Reading a nanobody interface, mutation by mutation

A phenylalanine at the very tip of the target's chain rests against the binder, on a tail that trails from an otherwise helical site. The target is a HEAT repeat domain-containing protein from Hyphomicrobiales, possibly just one domain of it, and the binder is a nanobody of 125 residues. However believable they seem, all structures and binding effects here are computed, not measured.

Target sequence: MKQAGSAATQVELARRAHVTELFNRAAGQLGDGQLEVRLAAIYVLREIGRDFPDLADPVFELLQAHLRERRSRYEESEPPIDVRAIVETLRMRIAADEPSGEF

Starting nanobody: QVQLVESGGGSVQAGGSLRLSCVASGDISDLFLVGWFRQAPGKEREGVAALYINVGLTYYADSVKGRFTVSLDNAKNTVYLQMNSLKPEDTALYYCAATKSVRNTRRPQENYAYWGQGTQVTVSA

The predicted pose of the binder on its target:
């Protein structure tokens, strides 16, 4: 019976390792030189944060840090599409946390 | 270390307007959320308005919606609360608060790590 508990633990550890690998890859792709790669990374991170609750805060923190860095290097009146996707993703998380606008 | 200093309070008759300012200084580049709170004599402190920096979201208590507007001037590191159509029940000590925390995006006052000393607003009937 302890062997069955150990097997279930191994499956969970493997799943966590896989999701962590996806997160790390997407995080690295946020800085890619190609817009399409950066956009894909943002949408992957959005999905990871929605599908894996214990990664929701790490995803939010990563995207906010990236947004802060991007805005400090650029002051155009209209932000690039990848910056807009980050803002949208952060807004979706905030709305999900406080759907009625309560204090 | 973050310091918040409110100003702009005062006395006004009902129907009047005031603009409160909250000047932030210190290690402020990573502030995430700024809020305005108020406490009337004998009452619990309550949230009034909130601004999520960099994503442009604002939230207001039902009692002030349509009358109060929160805004940010990044160049001056200042958050404003424009208060229009003031009522006697708006009389309170108004506080500016901020946080860098992203673990909880909720607006409750327990999430705010930095607080100003407050500025008094008094609205006469």
């Amino acid at each position: 019976m302890k062997q069955a508990g150990s097997a279930a633990t191994q499956v969970e550890l493997a799943r966590r390792a896989h999701v962590t690998e996806l997160f790390n890859r997407a995080a690295g792709q946020l800085g890619d030189g190609q817009l399409e790669v950066r956009l894909a990374a943002i949408y992957v991170l959005r999905e990871i944060g929605r599908d894996f609750p214990d990664l929701a805060d790490p995803v939010f923190e990563l995207l906010q840090a990236h947004l802060r860095e991007r805005r400090s290097r650029y002051e155009e009146s209209e932000p690039p599409i990848d910056v807009r996707a980050i803002v949208e993703t952060l807004r979706m998380r905030i709305a999900a946390d406080e759907p009625s606008g309560e204090f | 270390q973050v310091q918040l200093v409110e100003s702009g309070g005062g006395s006004v008759q009902a129907g009047g307007s005031l603009r409160l300012s909250c000047v932030a200084s210190g290690d402020i580049s990573d502030l995430f959320l700024v809020g305005w709170f108020r406490q009337a004599p004998g009452k619990e402190r309550e949230g009034v308005a909130a601004l999520y920096i960099n994503v442009g979201l604002t939230y207001y208590a039902d009692s002030v919606k349509g009358r109060f507007t929160v805004s940010l001037d990044n160049a001056k590191n200042t958050v404003y609360l424009q208060m229009n159509s003031l009522k006697p029940e708006d009389t309170a000590l108004y506080y500016c608060a901020a946080t860098k925390s992203v673990r909880n995006t909720r607006r409750p006052q327990e999430n705010y790590a930095y607080w100003g000393q407050g500025t008094q607003v008094t609205v006469s009937a």

Numbering runs sequentially along each chain, not by an antibody scheme. At the outset, the nanobody's CDR1 loop meets target F60, Q64 and R68, CDR2 lies along target V87, L90, R91 and I94, and CDR3 reaches from target F60 to the terminal F103. Each step tests a mutation against the parent, the best design so far, and only improvements are carried forward.

Is the R107->N variant worse at binding than its parent? Yes, it is predicted to be worse. In CDR3, R107 forms a salt bridge with target E98, leans on F103 and hydrogen-bonds to the backbone of E102. Asparagine keeps no steady contact, probably because it lacks both the reach and the charge for this acidic tail.

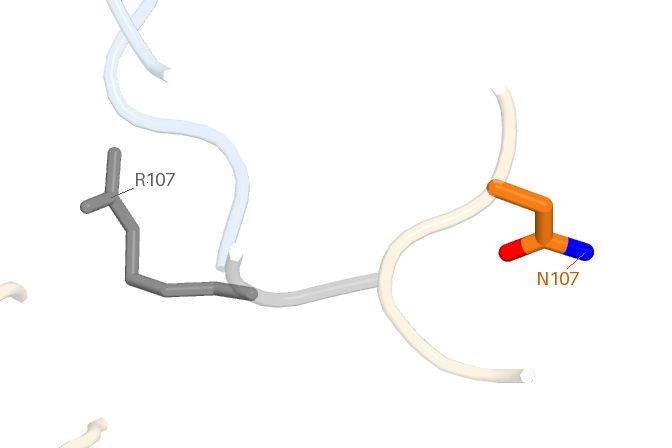
R107->N, with the old binder laid onto the new pose, the old side chain gray and the new orange; target residues, blue in close-ups, are too distant to appear here. These views use one predicted model apiece and draw its polar contacts as dashes; the description keeps to bonds found in a majority of the models.

Can you tell how binding shifts, if at all, with Y59->P? In the prediction, it doesn't shift. The CDR2 tyrosine only grazes target I94, E98 and F103, while proline settles against F103 in an altered pose. Contacts gained and lost elsewhere may cancel out.

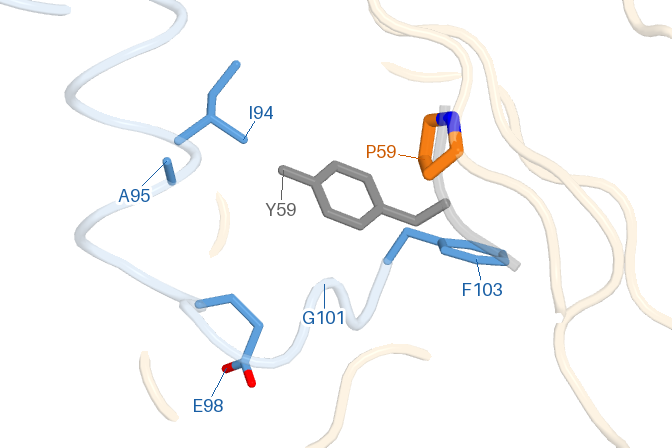
Y59->P with target I94, A95, E98, G101 and F103.

Does D30->H tend to improve binding or spoil it? As modelled, it seems to do neither. Both side chains sit in CDR1 against target R68, which suggests that the negative charge contributes little in this parent.

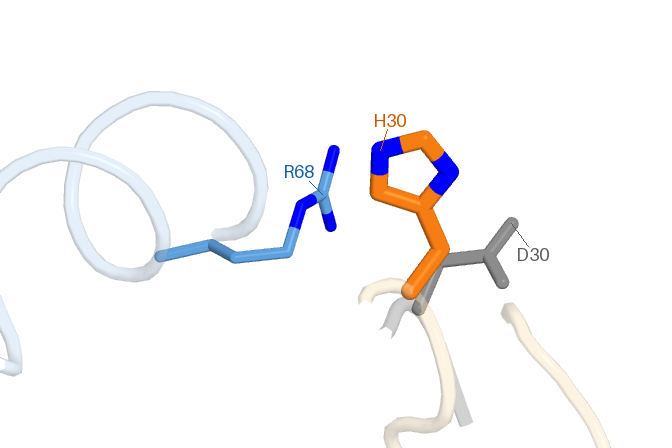
D30->H with target R68.

Would you say the G56->N variant binds more tightly or more loosely than the parent? Neither; it is expected to bind about as well. This CDR2 position merely brushes target R91 before and after, and the neighbouring binder L57 lets go of R91 at no evident cost.

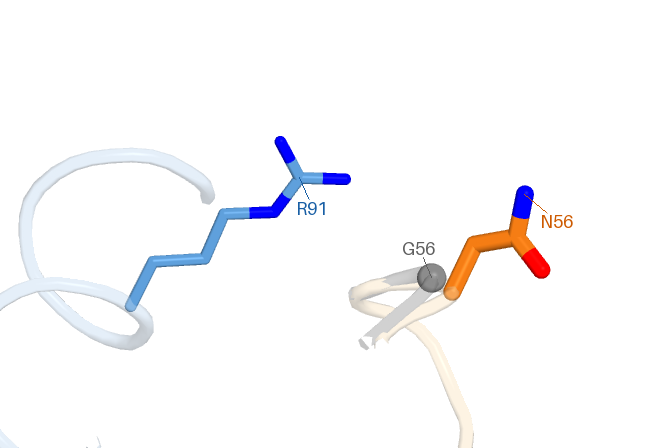
G56->N with target R91.

Weaker or stronger: the binder with F32->Y? Neither, by prediction. The CDR1 phenylalanine rests on target F60 and Q64, and tyrosine retains F60 alone. Preserving the contact between aromatic rings may be enough.

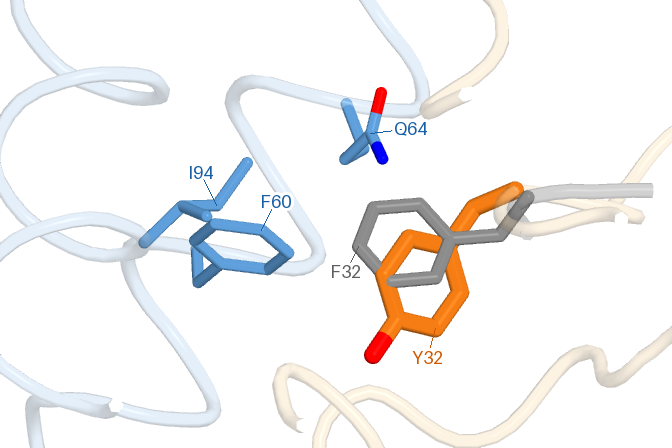
F32->Y with target F60, Q64 and I94.

Hypothetically, would P108->Q make binding worse or better? The computed result is neither. This CDR3 position has no lasting hold on the target with either residue. Binder F37 and Y60 pick up contacts with target F103, without apparent benefit.

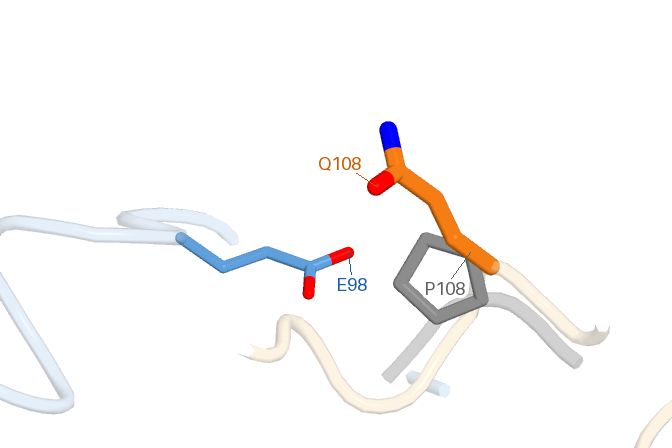
P108->Q with target E98.

Is the N54->L variant a worse binder than the parent? No, it is predicted to be better, and it becomes the new parent. The CDR2 asparagine hardly reaches target L67, R71 and V87, whereas leucine nestles against L67 and R68 and its backbone hydrogen-bonds to R71. A nonpolar side chain plausibly suits the target's leucine and the hydrocarbon stem of its arginine. The backbones of binder D30 and L31 also gain hydrogen bonds to target R68, and binder R103 gains a salt bridge with target E61.

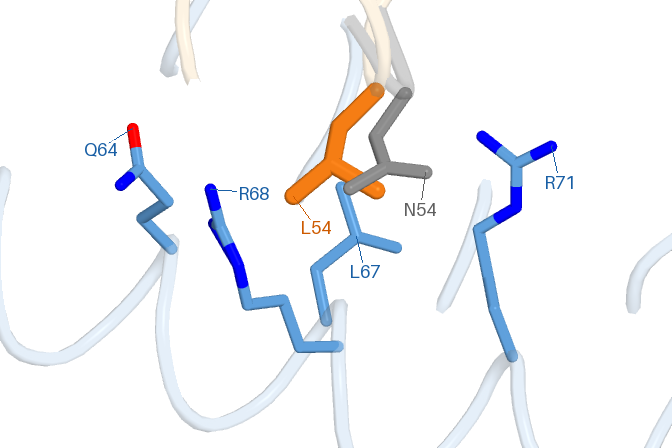
N54->L with target Q64, L67, R68 and R71.

How does binding shift, if at all, with Y52->D? The prediction shifts sharply downward. In CDR2, Y52 lies against target I94, and a short, charged aspartate is probably a poor partner for that nonpolar surface. The variant cannot be placed reliably on the target, so its contacts are unknown.

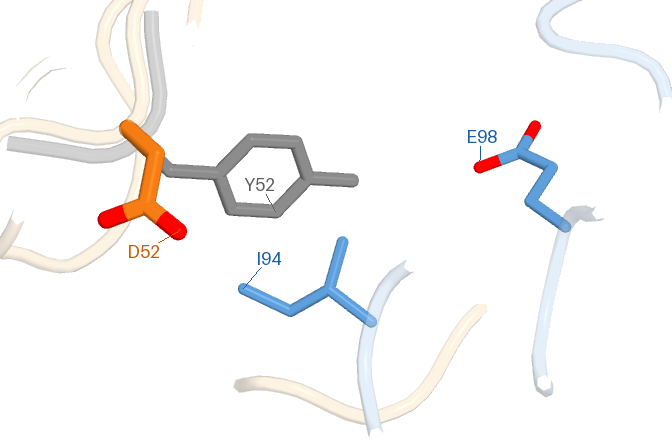
Y52->D, laid onto the parent's pose, with target I94 and E98.

Could you say whether Y59->Q tends to improve or spoil binding? It tends to spoil it, as modelled. In this parent the CDR2 tyrosine touches target G101; glutamine instead hydrogen-bonds to E98 and meets F103. Meanwhile binder L57, A61 and V102 lose target R91, F103 and E61, respectively. Proline here is tolerated in the earlier parent despite similar losses, so the contacts do not fully explain the decline.

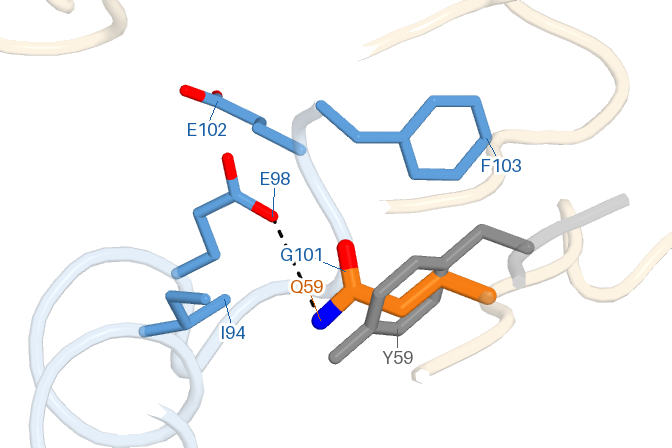
Y59->Q with target I94, E98, G101, E102 and F103.

Does the R103->K variant hold the target more tightly or more loosely? Neither; its predicted binding is about the same. The CDR3 arginine touches target D57 and forms a salt bridge with E61, while lysine only skims them. That bridge appears dispensable, at least while the positive charge remains.

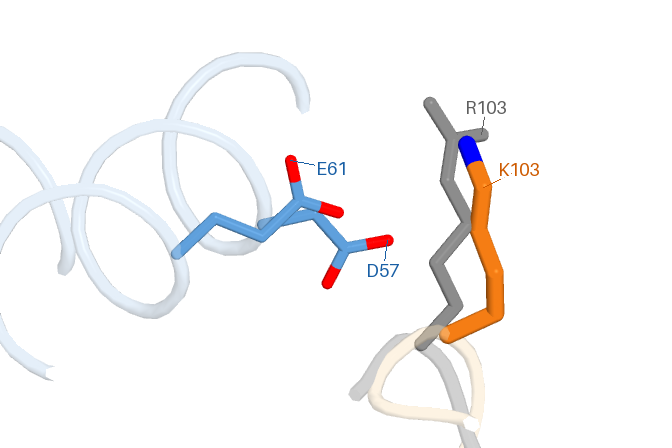
R103->K with target D57 and E61.

Weaker or stronger: the binder with L57->K? Far weaker, by prediction. The CDR2 leucine lies across target R91 and I94, and lysine finds no stable contact. It likely fails by bringing a positive charge near an arginine while giving up nonpolar packing. CDR3 also loses contacts with target F60 and E61.

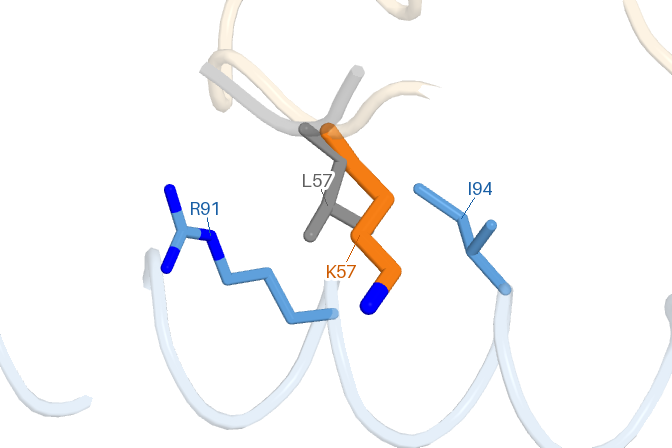
L57->K with target R91 and I94.

Suppose we make T105->I: would binding be worse or better? Neither, in the model. The CDR3 threonine touches target F60, I94 and D97 and hydrogen-bonds to D97. Isoleucine has no hydroxyl for that bond, but its packing against R93, I94 and D97 may compensate.

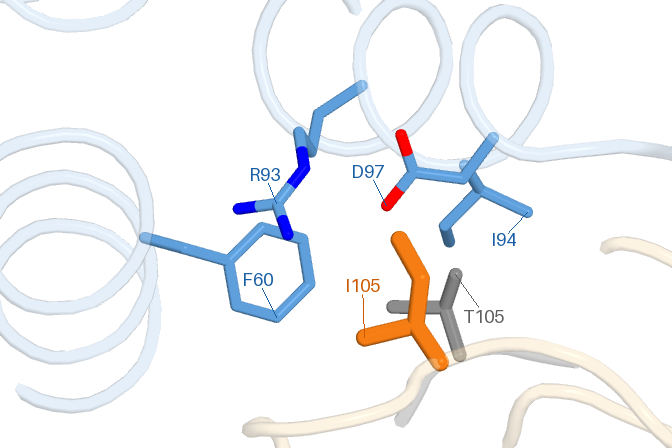
T105->I with target F60, R93, I94 and D97.

Is the I53->P variant worse at binding than the parent? Yes, it is computed to be worse. Neither residue holds the target steadily, so the effect is probably indirect, with proline constraining the CDR2 backbone between Y52 and L54. Despite gains elsewhere, binder L31 loses its hydrogen bond to target R68, and binder F32 and A61 part from target Q64 and F103.

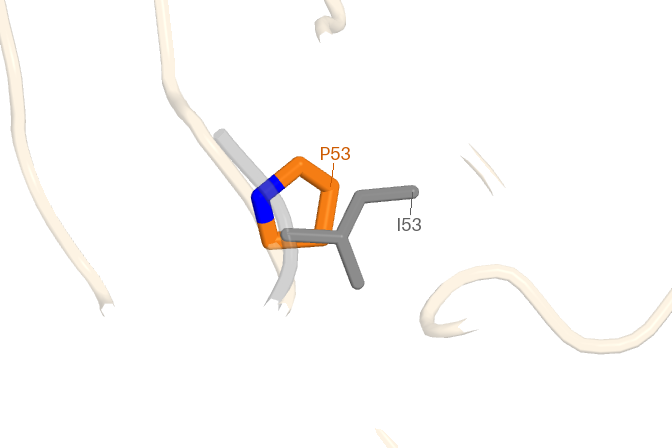
I53->P, with no target residue near enough to draw.

Can you tell which way binding shifts, if at all, with S29->L? It is predicted to shift upward, and the mutation joins N54->L in the parent. The CDR1 serine engages target R68 through a backbone hydrogen bond; leucine keeps that bond and also lies against the arginine. Binder D27 and D30 now form salt bridges with R68, while the backbone bonds from binder D30 and L31 disappear. Surrounding the arginine with both nonpolar and acidic groups may account for the gain.

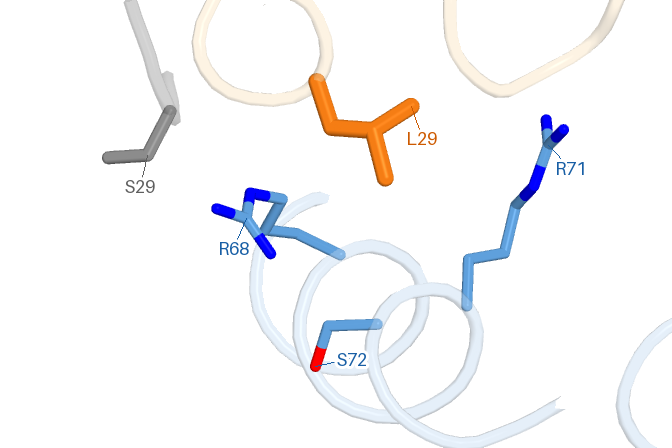
S29->L, with the old binder laid onto the new pose, beside target R68, R71 and S72.

Would you expect T99->K to improve binding or spoil it? It is predicted to spoil it. Neither side chain at this CDR3 position makes a lasting target contact, yet binder V102 loses target E61 and Q64, and binder D27 loses its bridge to target R68. The long lysine may disturb the loop, though the contacts leave the cause open.

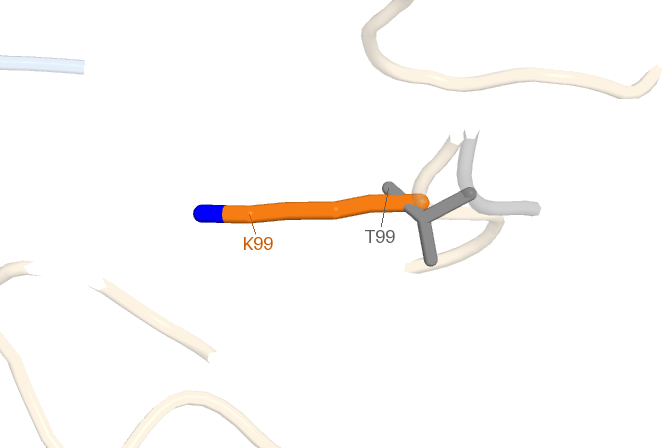
T99->K, with no target residue near enough to draw.

With L29 now in place, does T105->I make binding tighter or looser? Neither; it is again expected to bind about as well. The threonine's hydrogen bond to target D97 gives way to packing against R93, I94 and D97, and contact with F60 remains. The salt bridge from binder D27 to target R68 also goes, so it seems inessential.

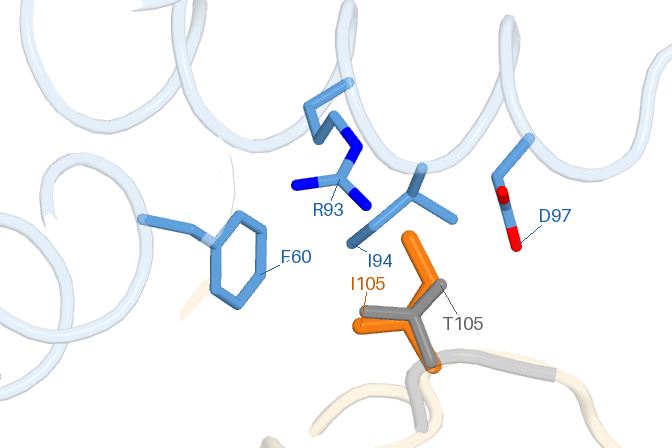
T105->I with target F60, R93, I94 and D97.

The best design overall carries N54->L and S29->L. It is predicted to bind far better than the starting nanobody, with moderate confidence in the modelled interface.

Final nanobody: QVQLVESGGGSVQAGGSLRLSCVASGDILDLFLVGWFRQAPGKEREGVAALYILVGLTYYADSVKGRFTVSLDNAKNTVYLQMNSLKPEDTALYYCAATKSVRNTRRPQENYAYWGQGTQVTVSA

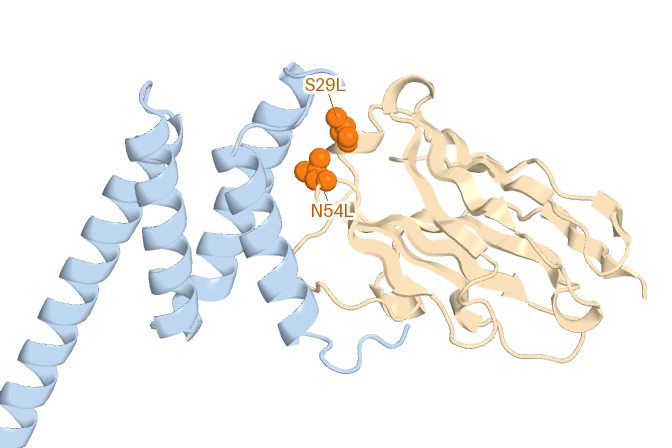
The final complex, with the target pale blue, the binder pale orange and the side chains of L29 and L54 as orange spheres.

So what does this target want from a binder? The predictions favor leucines at binder positions 29 and 54, covering the helical patch of target L67, R68 and R71, with backbone hydrogen bonds to the arginines. They favor keeping the nonpolar surfaces of binder Y52 and L57 over target I94, and the long, positive R107 against the target's tail. Binder V55, which lies on target V87, L90 and R91, is untested. There is latitude at binder position 32, where phenylalanine or tyrosine meets target F60, and at 105, where threonine or isoleucine meets target D97.

Above all, the predictions argue against charged replacements beside target I94, such as aspartate at binder 52 or lysine at 57. They also disfavor asparagine at 107, glutamine at 59, proline at 53 and lysine at 99. The last two are a reminder that a side chain can matter without steadily touching the target.